# Stepwise mutation of a minibinder against a THUMP domain

The target was the THUMP domain of a probable tRNA sulfurtransferase from Staphylococcus aureus.

Target sequence: NEITYRLSKIFGIKSISPVLKVEKTIEAMSAAAIKFAQQFEENSTFKIDVKRADKNFPMDTYELQRELGGTVLKQIENVSVNVKRPDHEIRVEVRLDAIYMYEEV

Starting binder sequence: MSLEERNLKKILSELKETIKKILKENPNIDDPDGAYKVEVLVKDEKGEDRLYRIFVTADKKGNKVIVRQIEKLQ

The two are predicted to dock like this:
Amino acid sequence: NEITYRLSKIFGIKSISPVLKVEKTIEAMSAAAIKFAQQFEENSTFKIDVKRADKNFPMDTYELQRELGGTVLKQIENVSVNVKRPDHEIRVEVRLDAIYMYEEV
Amino acid sequence: MSLEERNLKKILSELKETIKKILKENPNIDDPDGAYKVEVLVKDEKGEDRLYRIFVTADKKGNKVIVRQIEKLQ
């Protein structure tokens, strides 16, 4: 990715990651979660971590984590959930304008 | 304003200008989401590095680059 490469050369930048900007629907979030999980290695573990900056979003943190985690488990073979020491963390930030999803490293 | 705040604002300005430049120089760039998580180290008054997480969005043409959030990590 040209943008991430060129930005990495700015003094003080530690890391740059692209972020998926998704619509504020469970369907869009599920599609994005699957997209990340399709790249996980076999027998790896993951966690969905939701942060709700939009306090009025109708699903709470627990509901979102449960729904998205369940969807990944149904669609992606040979992965499992580990909330304590996951191999992969999918971060979901629910904001006023959109939902931002990325893998936390 | 503090030194830390000045250093942060300088980095933010440089980040936004760099993104605008890249997008204008590369009109065919394949960047469908236009959103980036950027972590930066900013020197505080004691000379120690403080970690910030910045969310930035840009439209497809690079005319708008918006800092959506600044989060101080530790």

All structures and binding outcomes were predicted in silico, not measured.

## Round 1: E25Q/V40L

Per the model, E25Q/V40L probably did not alter affinity, and the starting design remained the incumbent. In the binder's helix, Q25 replaced a salt bridge to target R6 with a hydrogen bond. On its first strand, L40 rested against target I13 as valine had.

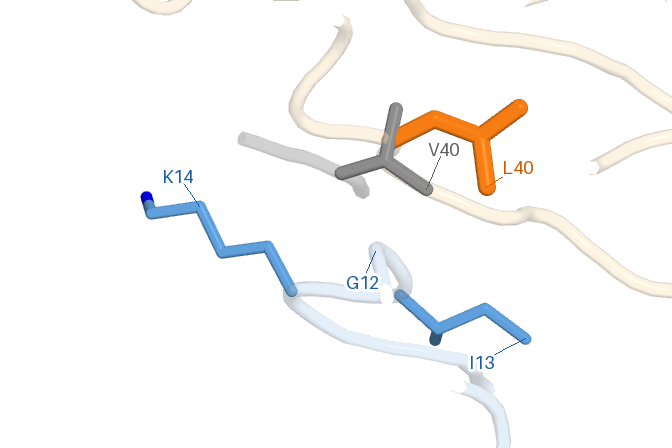
V40L near target G12, I13 and K14, with the old side chain gray, the new one orange and target residues blue. Each close-up shows one of several predicted models, with close polar atoms joined by dashes; the description keeps to bonds found in a majority of the models.

## Round 2: K37W/V38W

Variant K37W/V38W was computationally annotated as affinity-lowering and was discarded. On the binder's first strand, K37 had paired with the backbone of target S17 and touched Y102, while V38 lay against target I13 and I16. The variant could not be placed reliably. Excess bulk was a plausible cause, but neither tryptophan could be singled out.

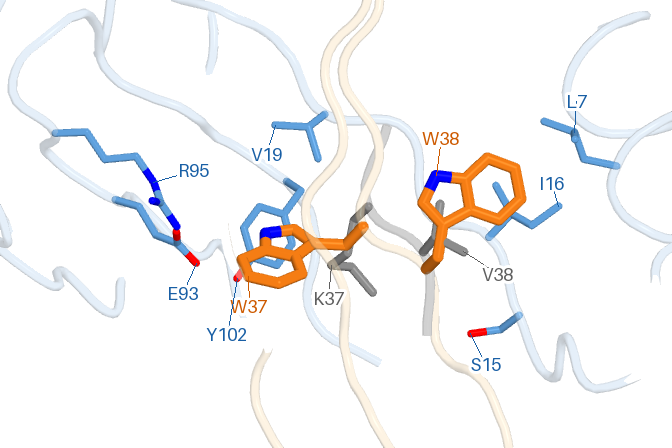
K37W/V38W with target residues including I16, V19 and Y102.

## Round 3: G34I

G34I was predicted to be favorable for binding and entered the incumbent. Neither residue at this first-strand position contacted the target consistently. Elsewhere, binder L15 gained packing with target I10 and binder Y36 with target I16, while contacts with target E2 and Y100 lapsed. Replacing a flexible glycine with a β-branched residue may have steadied the strand.

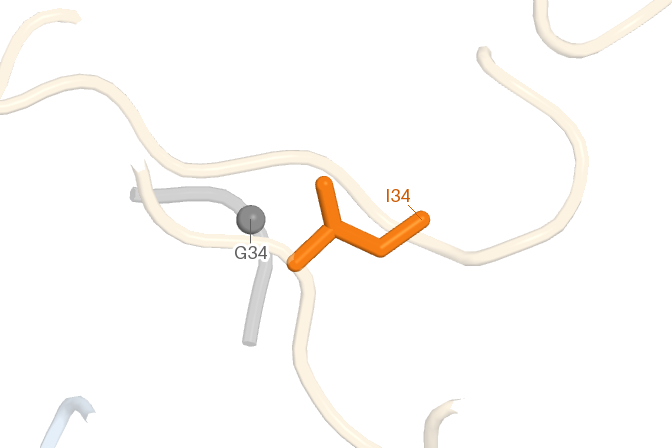
G34I, with no target residue near enough to draw.

## Round 4: A35T

As modelled, the A35T variant probably bound about equally, and it was not kept. Threonine preserved both the first strand's backbone hydrogen bond to target V19 and the packing against that residue, suggesting room for a small branched side chain.

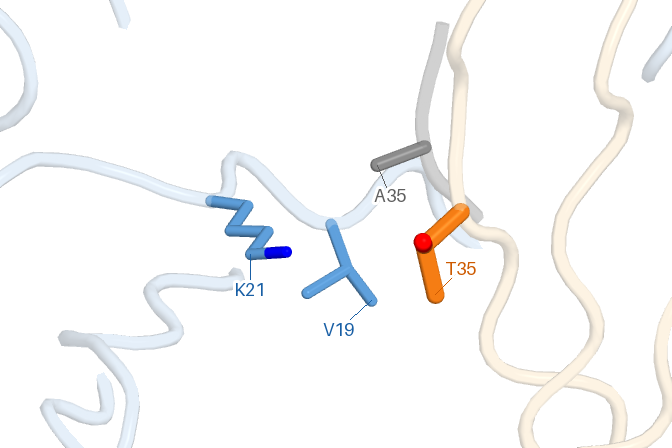
A35T beside target V19 and K21.

## Round 5: K37Y

The K37Y variant was predicted to bind about as well as the incumbent, so lysine stayed. Tyrosine retained the contacts with target S17 and Y102, added packing against V19 and E93, and hydrogen-bonded to E93 and R95. Losses elsewhere, including the contact of binder F55 with target E93, may have offset these gains.

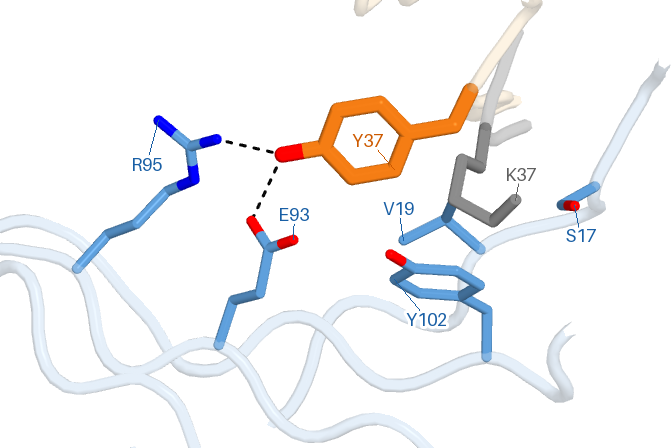
K37Y among target S17, V19, E93, R95 and Y102.

## Round 6: N28E/K61E

N28E/K61E, when placed in the incumbent, shifted predicted binding favorably, and both mutations were retained. Neither binder loop position engaged the target steadily before or after. Binder D33 gained a backbone hydrogen bond to target K21, while binder E39 lost a hydrogen bond to target S15. The added negative charge may have suited the site's lysines and arginines, although no direct contact established this.

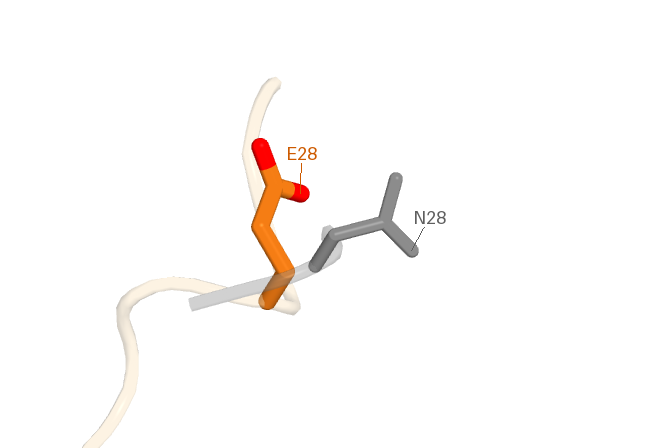
N28E, with no target residue within drawing range.

## Round 7: Y36M/Q69E

Per the model, Y36M/Q69E probably lowered affinity, and the incumbent stood. On the binder's first strand, Y36 had covered target I3, T4 and P18, whereas methionine touched I3, L7 and I16. On the third strand, E69 formed a salt bridge with target R95 but gave up glutamine's hydrogen bond to target D97. The backbone bond from binder D33 to target K21 also disappeared. Either mutation could have been responsible.

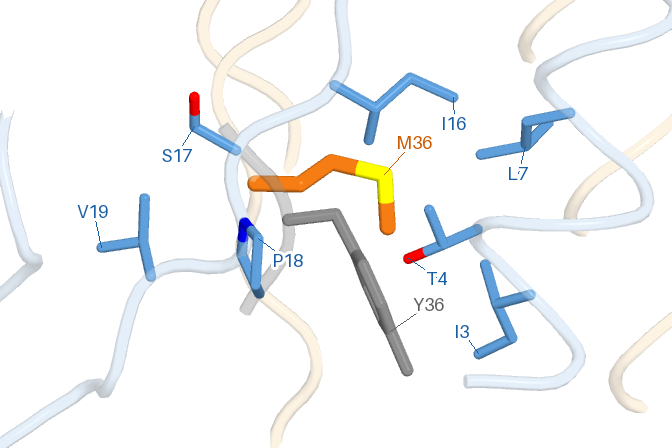
Y36M with target residues including I3, T4, L7, I16 and P18.

## Round 8: Y36L/E71P

Variant Y36L/E71P was annotated by the model as affinity-lowering and was dropped. Binder L36 reached only target I16, abandoning tyrosine's contacts. On the third strand, P71 merely grazed target R95, where glutamate had formed salt bridges with both K51 and R95. Proline may also have distorted the strand, since it lacks a backbone amide hydrogen.

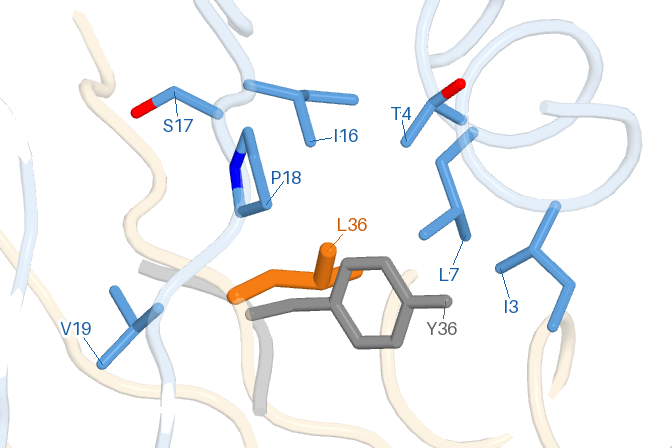
Y36L with target residues including I3, T4, I16 and P18.

## Round 9: L41F/Q69E

L41F/Q69E was computed to be favorable for binding and was carried forward. On the binder's first strand, F41 kept leucine's backbone bond to target G12 and its packing against K14. Binder E69 formed a salt bridge with target R95, although it now faced the like charge of D97, and binder E39 gained one with target K14. Neither mutation was isolated, but this gain cast suspicion on Y36M for the loss in round 7.

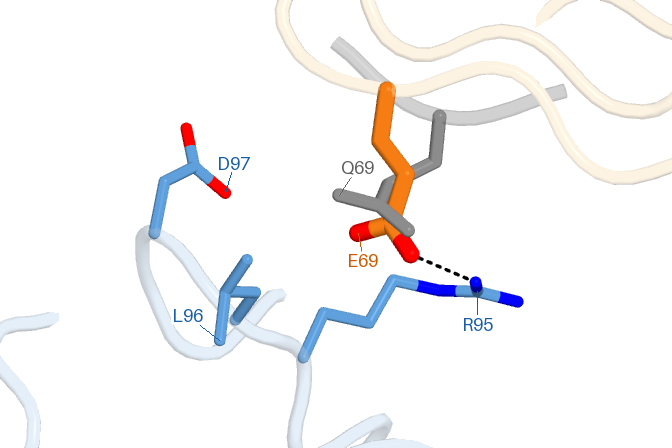
Q69E beside target R95, L96 and D97.

## Round 10: E14K/I19T

In the model, the E14K/I19T variant probably bound about equally, and it was set aside. Position 14 of the binder's helix touched target I10 with either charge. The smaller T19 only brushed target L7, but binder I22 gained contact there, perhaps compensating.

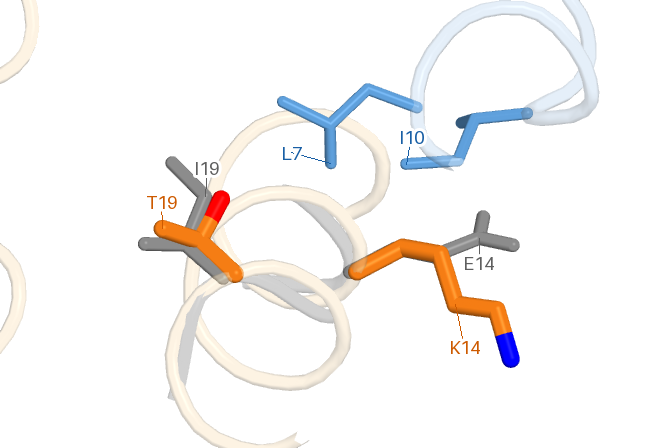
E14K/I19T near target L7 and I10.

## Round 11: L23M/V38W

The L23M/V38W variant was predicted to bind worse and was not adopted. In the binder's helix, M23 lost most of leucine's contact with target I3. Binder W38 touched target I16 as valine had, finding no new partner despite its size. Both variants carrying V38W had thus fared worse, hinting at limited room, although it was never tested alone.

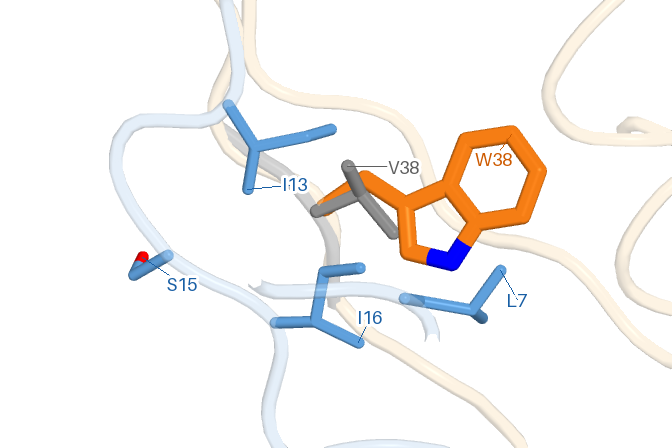
V38W among target L7, I13, S15 and I16.

## Round 12: A35S

Introduced into the incumbent, A35S shifted computed binding unfavorably, so alanine stayed. Serine kept the backbone bond to target V19 but leaned on V19 in place of Y100, and binder D33 lost its backbone bond to target K21. Threonine had been tolerated in an earlier incumbent, so the hydroxyl alone was an unlikely cause. A methyl group, which alanine and threonine share, may have mattered.

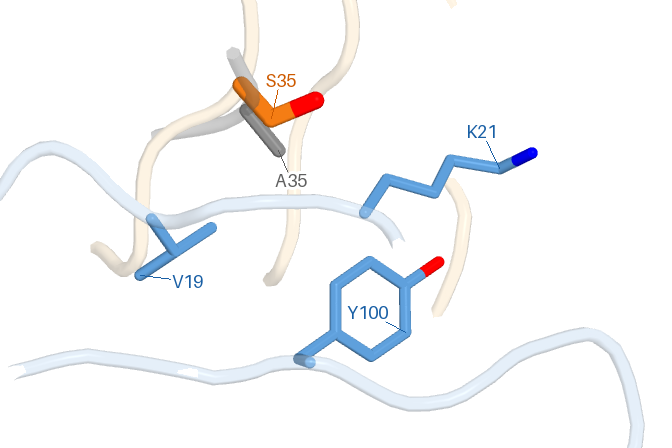
A35S beside target V19, K21 and Y100.

## Round 13: R53M/E71V

Per the model, R53M/E71V probably left affinity unchanged, and neither mutation was kept. On the binder's second strand, R53 had formed a salt bridge with target E93 while lying near the positive K51, R91 and R95. Binder E71 had paired with target K51 and R95. Both replacements made only glancing contact. Reduced repulsion and a new salt bridge from binder R68 to target D97 may have balanced the lost attraction.

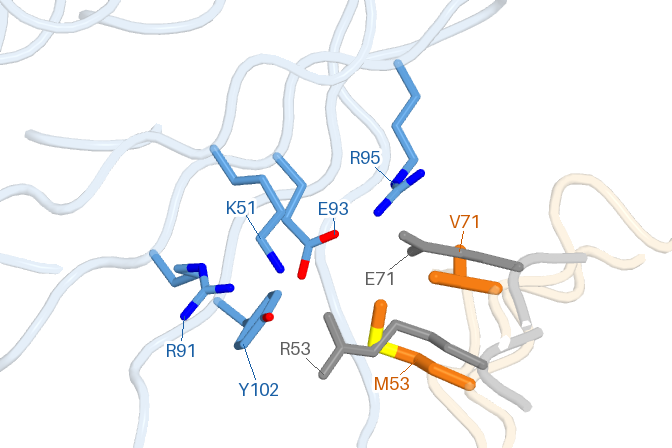
R53M/E71V with target K51, R91, E93, R95 and Y102.

## Round 14: L15A/V56A

Variant L15A/V56A was computationally annotated as affinity-enhancing and became the incumbent. In the binder's helix, L15 had rested on target L7 and I10, whereas alanine only skimmed I13 and I16. Binder T18 and I19 switched from target L7 to I16. Position 56, on the second strand, had no stable target contact in either form. The smaller side chains may have let the helix settle differently, but their contributions could not be separated.

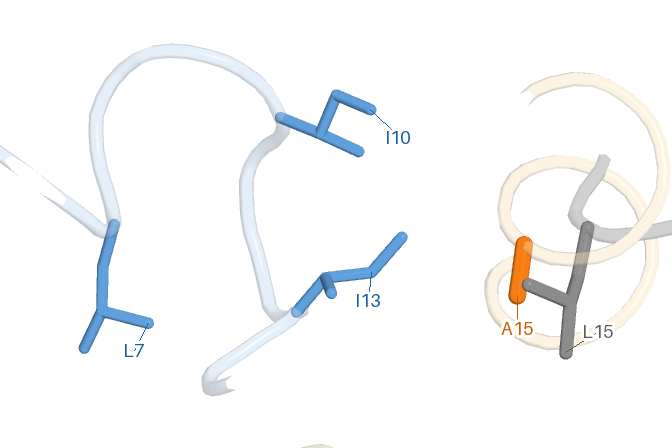
L15A near target L7, I10 and I13.

## Round 15: E69Y/E71I

E69Y/E71I was predicted to be strongly unfavorable for binding and was rejected. Binder Y69 kept contact with target R95, added packing against D97 and Y100, and hydrogen-bonded to D97. Binder I71 still touched target R95 but lost the salt bridges to K51 and R95. Unlike round 13, this variant removed both glutamates while retaining binder R53, possibly leaving the sheet too positive for this basic patch.

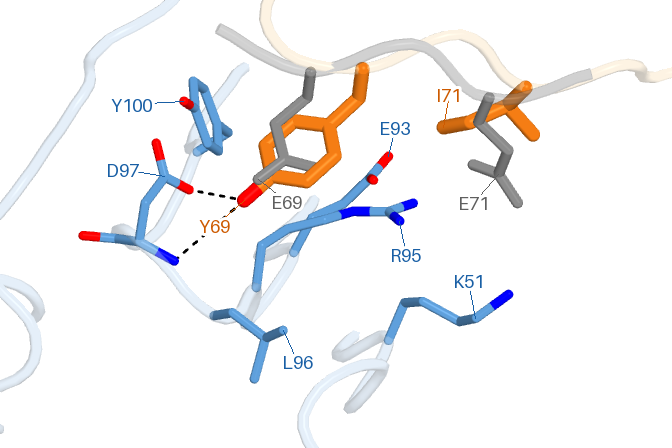
E69Y/E71I with target residues including K51, R95, D97 and Y100.

## Round 16: E39Q

By prediction, the E39Q variant probably bound worse, and glutamate was retained. Glutamine preserved the first strand's backbone bonds to target K14 and S15 and the packing against K14, but lost the salt bridge to that lysine. Because the two side chains are similar in shape, the missing charge was the likely cause.

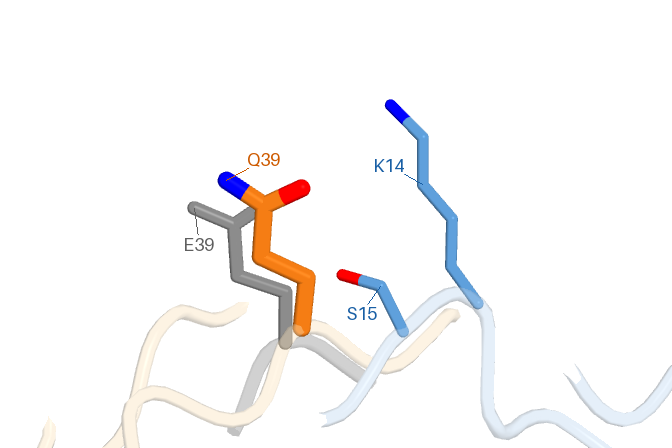
E39Q beside target K14 and S15.

## The final design and the target's preferences

The best design, from round 14, carried L15A/N28E/G34I/L41F/V56A/K61E/Q69E. It was predicted to bind far better than the starting design, with a confidently modelled interface.

Final binder sequence: MSLEERNLKKILSEAKETIKKILKENPEIDDPDIAYKVEVFVKDEKGEDRLYRIFATADKEGNKVIVREIEKLQ

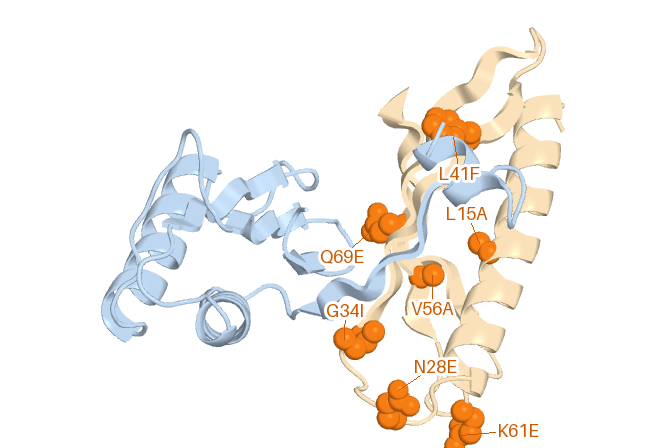
The final complex, with the target pale blue, the binder pale orange and side chains that differ from the start as orange spheres.

The predictions favored a binder that paired its backbone with the target's, through binder positions 33, 35, 37, 39 and 41 along target G12 to K21. Single mutations supported glutamate at binder position 39, opposite target K14, and isoleucine over glycine at 34. Alanine or threonine suited 35, whereas serine did not, and lysine or tyrosine suited 37.

Evidence from paired mutations was less direct. It favored tyrosine over methionine or leucine at binder position 36, and valine over tryptophan at 38. Both finally lay against target I16, as did binder T18 and I19. Alanines at binder positions 15 and 56 were favored together, as were loop glutamates at 28 and 61, and F41 with E69.

On the remaining strands, binder F55, never varied, covered target V19, E93, R95 and Y100. Nearby, the predictions favored glutamates at binder positions 69 and 71, facing the basic patch of target K51 and R95. Losing E71 was tolerated only alongside R53M, and replacing both glutamates with bulky uncharged residues was the change most clearly to avoid.